The target is a DUF6881 domain-containing protein from Micrococcales.

Target sequence: MISYLKVVWHHEFDDEPVFLFSEIEDGWEIRKVEKFRDGRSQYAGPEGSTGDTMLSETPMPSPAEIAEDPQFTLETIDTEDFDLEWRGAGGG

Starting nanobody, numbered sequentially along its chain: QVQLVETGGGLVQAGGSLRLSCVASGGTFSEYNFGWFRQAPGKERDFVAGISRRGGKTYYQDSVKGRFTISRDNAKNTVYLQMNSLKPEDTAVYYCKAIIRGYEGSPLPYSVWGRGTLVTVSS

Predicted complex (target, then binder):
């Protein structure tokens, strides 16, 4: 089962991402895009990564668990939404 | 686990100065972003100043620009807030916050808060 998630990360720093996009297969993150306040993006996936972006090394928490942290706002997104961000980050 | 301890709060007259310290233990200090936040009675916790990881960029709330200076000493695992020209409206509990990106393979960034130190500025 593959699902997609968009997390808005609320903070004051210019050099940390503000959007975190995940492709999740059976609880594991298999692709990630991080998008910064200035619009640049970085990615991580099976064929490589850019910048400091890394795939999770543990199972992803549930959407309900993520929503409990006030630094995050989350949205469920679809494959087309994720693939747009993935391609924009250079993931191919 | 990362723990943060603030010190340096106290009572000071308007126009005076204080230096707050936040000592971090556990983890890799140089990889964390830090912020100082404050909460006055009956108000929400507000951002005061931030310093990015790896000794980087500083950020300030407009009301403290030119009066407060955030800095970090990676060798001492300490973040400082030098507060000059203090005003009664600066009275608050000041909190240190560490923002830890997922370099440890965690699924999402997480934050650690200190317990706070009280600053009282008398007129």
């Amino acid at each position: 089962m593959i699902s997609y998630l968009k997390v808005v990360w609320h903070h004051e720093f210019d050099d940390e991402p503000v959007f975190l996009f995940s492709e999740i297969e059976d609880g594991w993150e298999i692709r990630k895009v991080e998008k910064f306040r200035d619009g640049r993006s970085q990615y991580a996936g099976p064929e490589g990564s850019t910048g400091d972006t890394m795939l999770s090394e543990t199972p992803m928490p549930s959407p309900a668990e993520i929503a409990e942290d006030p630094q995050f706002t989350l949205e469920t997104i679809d494959t087309e939404d994720f693939d747009l961000e993935w391609r924009g980050a250079g993931g191919g | 686990q990362v723990q943060l301890v603030e010190t340096g709060g106290g009572l000071v007259q308007a126009g005076g100065s204080l230096r707050l310290s936040c000592v971090a233990s556990g983890g890799t200090f140089s990889e964390y972003n830090f912020g100082w936040f404050r909460q006055a009675p009956g108000k929400e916790r507000d951002f005061v100043a931030g310093i990015s990881r790896r000794g980087g960029k500083t950020y300030y709330q407009d009301s403290v620009k030119g009066r407060f200076t955030i800095s970090r000493d990676n060798a001492k695992n300490t973040v400082y807030l030098q507060m000059n020209s203090l005003k009664p409206e600066d009275t608050a509990v000041y909190y240190c916050k560490a923002i830890i990106r997922g370099y440890e393979g965690s699924p999402l960034p997480y934050s650690v808060w200190g317990r706070g130190t009280l600053v009282t500025v008398s007129s």

Every structure and binding outcome here comes from prediction, and none has been measured.

## Variant 1: E104F

We begin in the binder's CDR3, where Glu104 only grazes target Glu57. Our model suggests that E104F hinders recognition of the target. The phenylalanine merely brushes target Met54 and Glu57, so we may be exposing a greasy ring with nowhere to bury it. The starting design remains our parent sequence, which changes only when a variant improves on it.

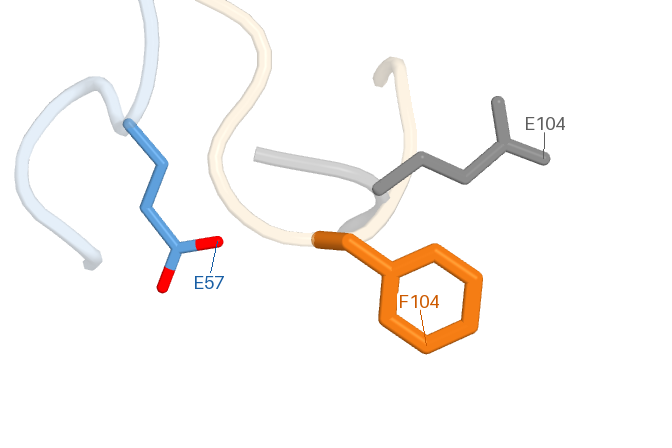
E104F near target Glu57, with the old side chain gray, the new one orange and the target blue. Only one of the repeated predictions is pictured each time, with dashes for its possible hydrogen bonds; the text counts only contacts that most of the models share.

## Variant 2: G102L

Nearby in CDR3, Gly102 has no stable partner on the target. Per the model, binding after G102L moves neither up nor down appreciably. Leucine skims target Lys32 and Met54, while binder Pro109 loses its packing on target Leu20. Bulk alone seems to buy little here.

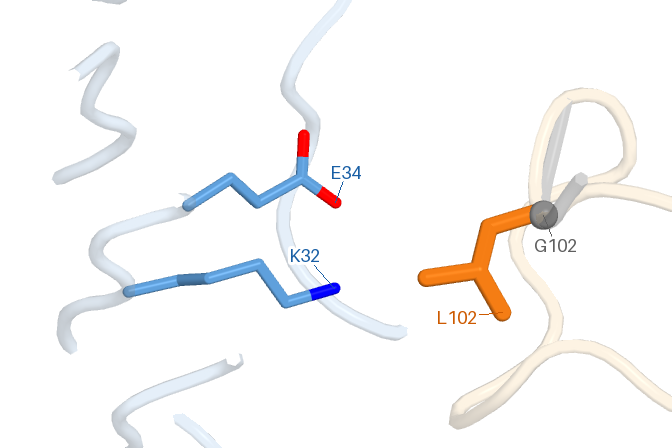
G102L beside target Lys32 and Glu34.

## Variant 3: Y59S

In CDR2, Tyr59 rests against target Phe13 and Asp14 and hydrogen-bonds to the Asp14 backbone. Y59S weakens predicted binding to the target. Serine gives up all of these contacts and hardly reaches target Glu12, probably because it is too short to cover this surface.

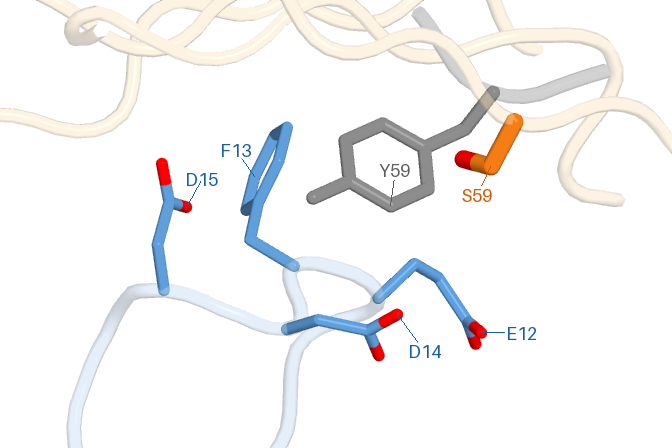
Y59S with target Glu12, Phe13, Asp14 and Asp15.

## Variant 4: F34Y

Phe34, in CDR1, makes only glancing contact with target Phe13. The modelled interaction between the target and the F34Y variant is essentially unaffected. Tyrosine keeps that marginal contact, and its hydroxyl apparently finds no partner across the interface.

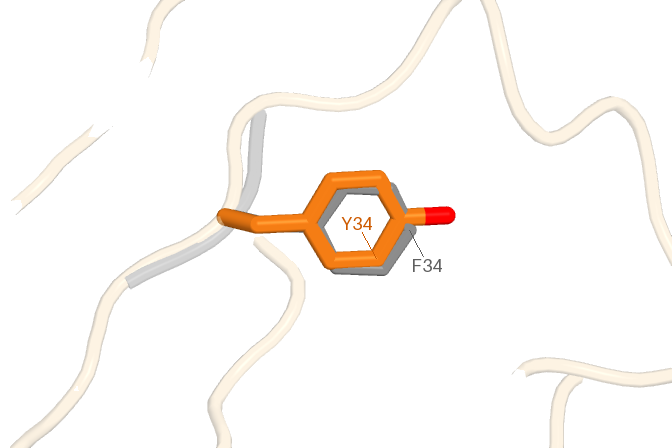
F34Y, with no target residue near enough to draw.

## Variant 5: Y103G

What about removing the CDR3 ring of Tyr103, which brushes target Met54? With Y103G, the predicted affinity of the binder stays about where it was. Glycine makes no lasting contact, which suggests that the ring contributes little.

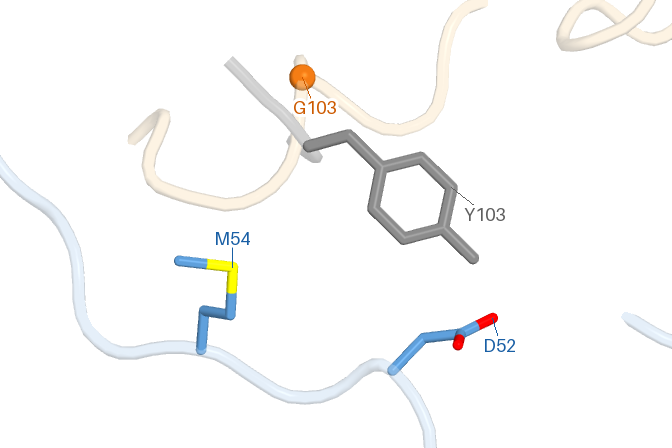
Y103G near target Asp52 and Met54.

## Variant 6: G50T/L108F

Gly50 in CDR2 grazes target Phe13, while Leu108 in CDR3 nestles among target Val7, Ile66 and Phe72. Our model suggests that G50T/L108F hinders recognition.

Thr50 now presses on Phe13, and Phe108 adds target Met60 and Pro61. But binder Tyr59 loses its Phe13 packing and its hydrogen bond, and binder Pro109 leaves target Leu20. The larger side chains may displace their neighbours, though we cannot say which is responsible.

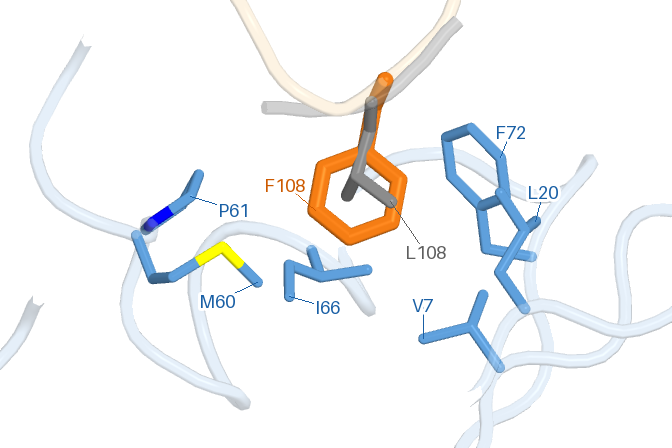
L108F among target Val7, Leu20, Met60, Pro61, Ile66 and Phe72.

## Variant 7: G50A/G105P

Here we change binder Gly50, beside target Phe13, along with CDR3 Gly105, whose backbone hydrogen-bonds to that of target Glu57. Per the model, binding after G50A/G105P moves downward relative to the parent sequence.

Ala50 packs against Phe13, but Pro105 only skims target Thr58, and binder Glu104 ends up near the like-charged Glu57. Proline restricts the backbone and lacks an amide hydrogen, so the lost bond is a plausible cause, though not an isolated one.

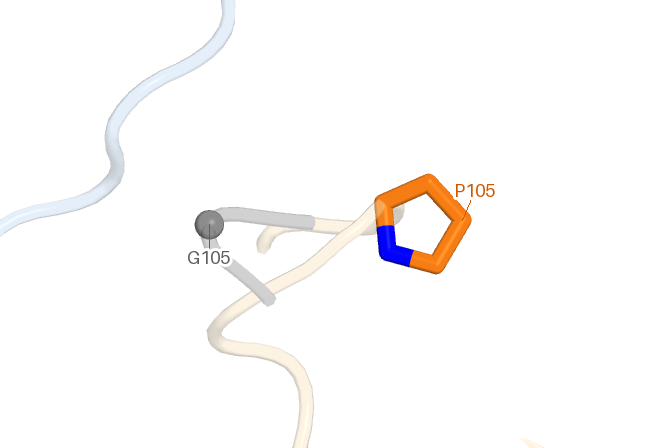
G105P, with the old binder laid onto the new pose and no target residue near enough to draw.

## Variant 8: K57A

Lys57 in CDR2 forms a salt bridge with target Asp14. K57A leaves computed binding about unchanged. Alanine has no stable target contact, so the bridge appears dispensable, perhaps because water solvates these charges about as well as they satisfy each other.

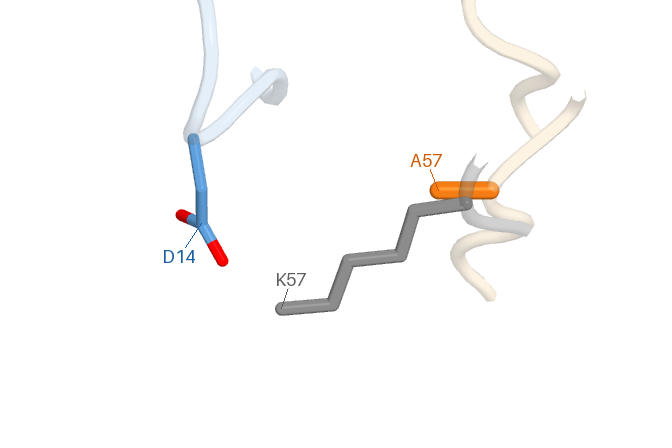
K57A opposite target Asp14.

## Variant 9: G50R/L108S

We return to binder Gly50, at the edge of target Phe13, and binder Leu108, on target Val7, Ile66 and Phe72. The predicted interaction with the G50R/L108S variant suffers severely. No reliable binding arrangement emerges, so we have no new contacts to read. Arginine may crowd a tight space, serine may leave the hydrophobic patch uncovered, or both.

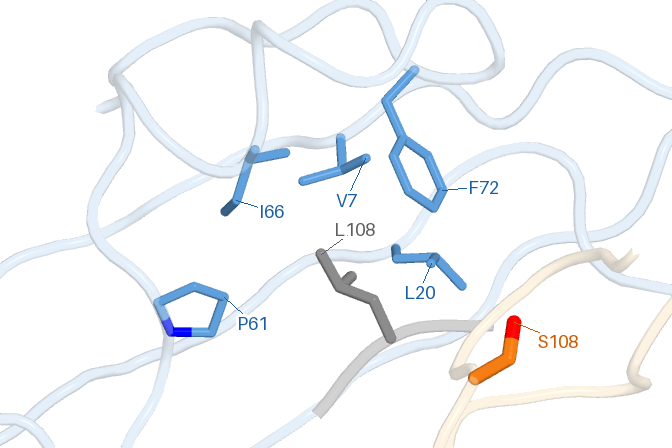
L108S laid onto the parent pose, with target Val7, Leu20, Pro61, Ile66 and Phe72.

## Variant 10: R101L/P109Q

In CDR3, Arg101 forms salt bridges with target Glu16 and Glu34 and leans on target Pro17, while Pro109 lies against target Trp9, Leu20 and Phe72. With R101L/P109Q, the expected affinity falls sharply. The model cannot place this binder with confidence. Removing charge pairing while putting a polar amide on a hydrophobic surface could explain that.

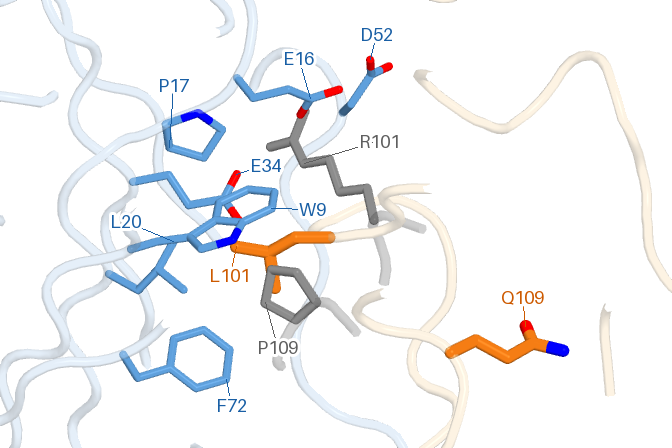
R101L/P109Q laid onto the parent pose, with target Trp9, Glu16, Leu20, Glu34 and Phe72 among those drawn.

## Variant 11: S52F/S106G

Ser52 in CDR2 lightly touches target Phe13 and Asp15, and Ser106 in CDR3 grazes target Ser56. Our model suggests that S52F/S106G hinders recognition. Phe52 lies against target Asp15 and Glu16, while Gly106 stays peripheral. The ring may shield those acids from water, or the glycine may loosen the loop.

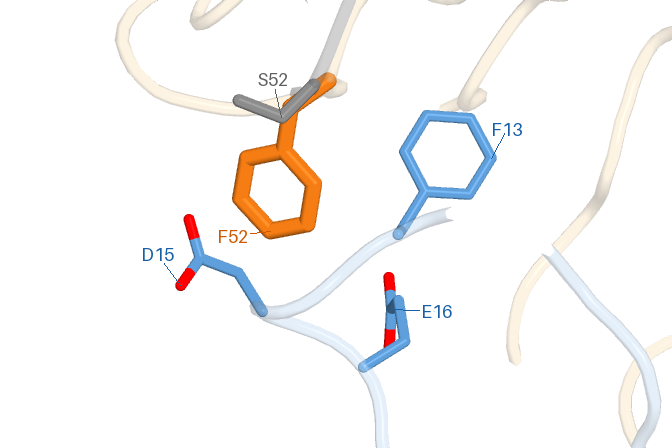
S52F with target Phe13, Asp15 and Glu16.

## Variant 12: N33Y/G105S

Asn33 in CDR1 fits against target Phe13 and Glu16, hydrogen-bonding to the latter, and binder Gly105 bonds to the backbone of target Glu57. Per the model, binding after N33Y/G105S moves steeply downward. There is no trustworthy pose to inspect. Tyrosine may be too large for its niche, or serine may disturb a backbone shape that glycine allows.

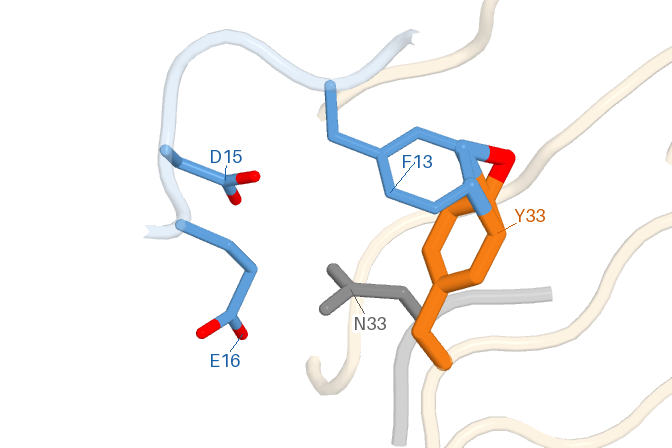
N33Y beside target Phe13, Asp15 and Glu16.

## Variant 13: G102Y

We revisit binder Gly102, which has no stable target contact. G102Y strengthens predicted binding, and this becomes the parent sequence.

The tyrosine packs against target Thr53 and Met54 and hydrogen-bonds to target Glu34 and the Met54 backbone. Binder Pro107 also gains packing on target Ser56. Since leucine makes little difference here, the likely advantage is the pairing of a flat ring with hydrogen bonding, which suits this partly polar surface.

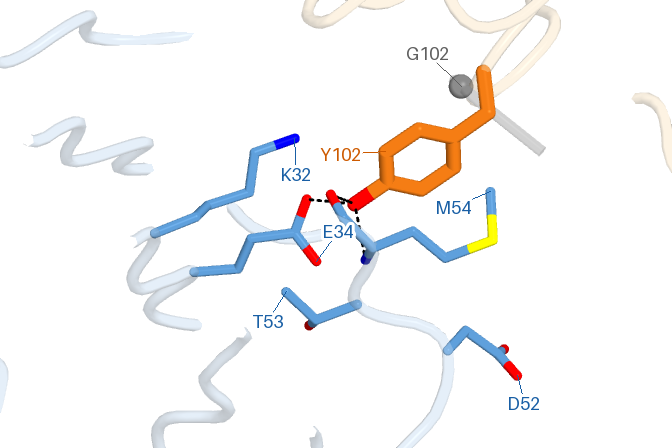
G102Y among target Lys32, Glu34, Asp52, Thr53 and Met54.

## Variant 14: R54K

Arg54 in CDR2 makes a salt bridge to target Asp52. The computed interaction with the R54K variant is largely unaffected. Lysine preserves the bridge, so either positive group seems to serve. We keep arginine.

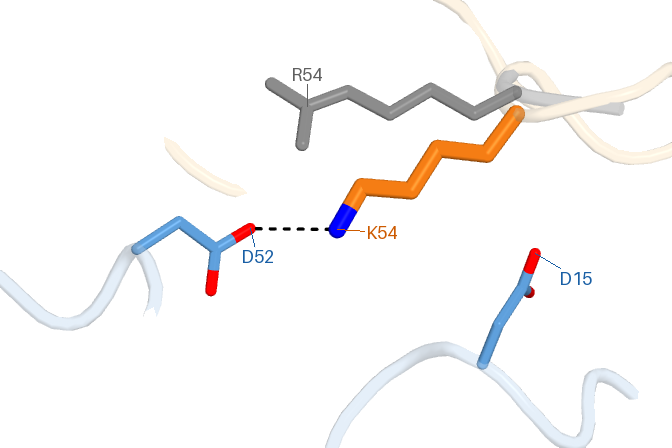
R54K near target Asp15 and Asp52.

## Variant 15: F34I/G55D

Binder Phe34 just reaches target Phe13, and Gly55 in CDR2 has no regular partner. With F34I/G55D, the predicted affinity rises, and both substitutions join the parent sequence.

Ile34 still only grazes Phe13, and Asp55 sits near the like charge of target Asp15, so their own contacts do not explain the gain. Binder Arg54, however, now packs against Asp15 and hydrogen-bonds to its backbone. Either substitution might act indirectly by repositioning CDR2.

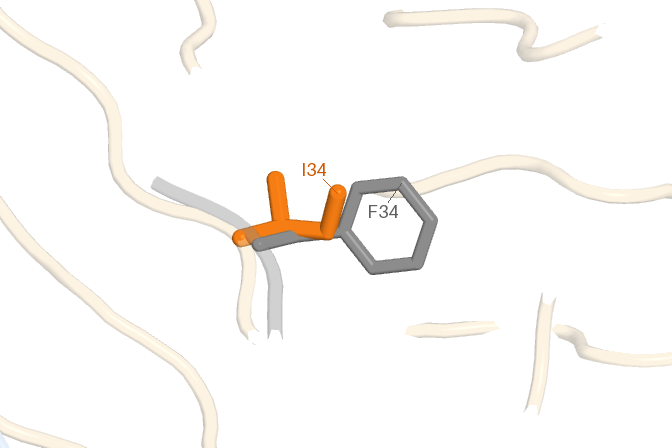
F34I, with no target residue close enough to show.

## Variant 16: R101V/S111T

Binder Arg101 now lies on target Trp9 and Pro17 and pairs with target Glu34, near the like-charged Lys32. Further along CDR3, Ser111 hydrogen-bonds to target Gln71. R101V/S111T weakens modelled binding.

Threonine keeps the Gln71 bond, but valine scarcely reaches the target and cannot form a salt bridge. Binder Ile99 and Pro109 also lose target His11 and Leu20, respectively. The missing arginine is a reasonable suspect, although it is not tested alone.

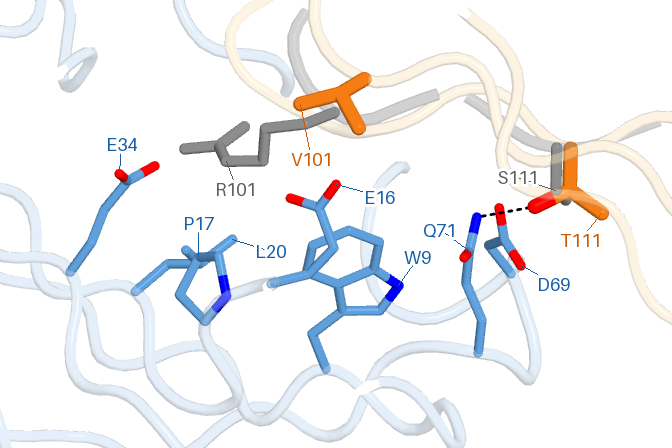
R101V/S111T with target residues including Trp9, Glu16, Pro17, Glu34 and Gln71.

## Variant 17: R101W/Y102Q

Binder Arg101 and Tyr102 both engage target Glu34. The first also covers target Trp9 and Pro17, and the second target Thr53 and Met54. Our model suggests that R101W/Y102Q greatly hinders recognition.

Tryptophan settles against target Trp9 and Leu20, glutamine finds no steady partner, and binder Ser111 loses its bond to target Gln71. The new aromatic packing apparently cannot replace the lost polar network and tyrosine contacts.

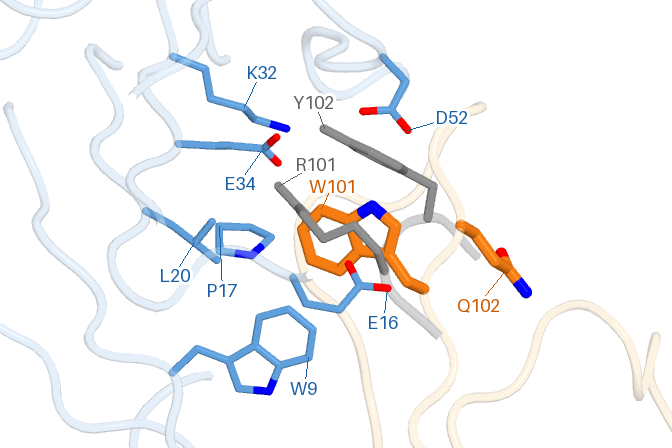
R101W/Y102Q with target residues including Trp9, Pro17, Leu20 and Glu34.

## Variant 18: P107H/P109I

In CDR3, Pro107 rests on target Ser56, Met60 and Pro61. Binder Pro109 covers target Trp9, Leu20 and Phe72, and its backbone bonds to target Gln71. Per the model, binding after P107H/P109I drops far below that of the parent sequence.

Histidine reaches target Glu29 and Lys32 but leaves Pro61, and isoleucine loses Leu20 and Gln71. Binder Ile99 and Leu108 shed contacts too, suggesting that one or both prolines hold the loop in shape.

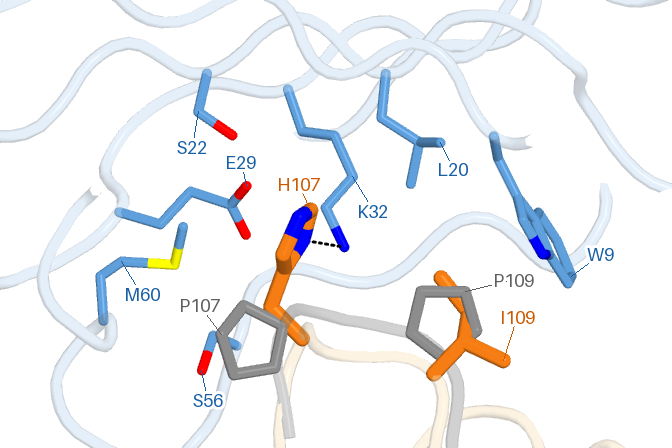
P107H/P109I with target residues including Trp9, Leu20, Glu29, Lys32, Ser56 and Met60.

## Variant 19: K57D/Y59L

In CDR2, Lys57 pairs with target Asp14, while Tyr59 lies against target Phe13 and Asp14 and bonds to the latter's backbone. The predicted interaction with the K57D/Y59L variant benefits, and we carry both substitutions forward.

Asp57 has no stable contact, while Leu59 packs against target Glu12 and Phe13. Binder Gly105 gains a backbone bond to target Thr58, and binder Asp55 is no longer close to target Asp15. Unlike serine, leucine still covers Phe13, and releasing Asp14 may let the binder settle better. Neither substitution can take the credit alone.

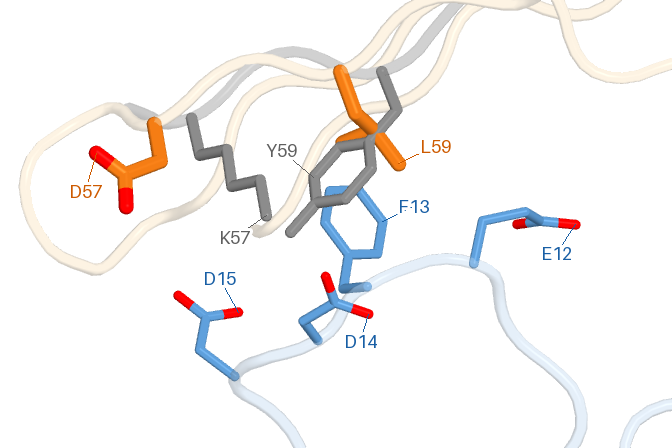
K57D/Y59L with target Glu12, Phe13, Asp14 and Asp15.

## What this target wants

The best design overall carries F34I/G55D/K57D/Y59L/G102Y and is predicted, in a confident pose, to bind far better than the start.

Final sequence: QVQLVETGGGLVQAGGSLRLSCVASGGTFSEYNIGWFRQAPGKERDFVAGISRRDGDTLYQDSVKGRFTISRDNAKNTVYLQMNSLKPEDTAVYYCKAIIRYYEGSPLPYSVWGRGTLVTVSS

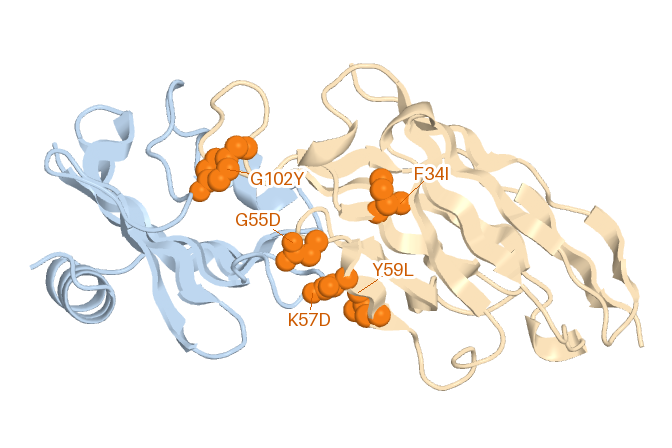
The final complex, with the target pale blue, the binder pale orange and the changed side chains as orange spheres.

The predictions favor a CDR3 that lays Ile99, Pro107, Leu108 and Pro109 across the target's hydrophobic surface, including Trp9, Leu20, Met60, Ile66 and Phe72. They favor a long positive side chain at binder position 101 and a hydrogen-bonding aromatic at 102, both meeting target Glu34, with glycine at 105 for backbone pairing. Tyr102 is the only gain traced to a single substitution.

Around target Phe13, they favor a compact polar residue at binder position 33 and a sizeable hydrophobic one at 59. Positive side chains at 53 and 54 complement target Asp52, whereas the salt bridge from position 57 appears optional.

They disfavor phenylalanine at binder position 104 and serine at 59. On the weaker evidence of paired substitutions, they also disfavor enlarging positions 33, 50, 52 or 105, and replacing Arg101, Leu108 or the CDR3 prolines.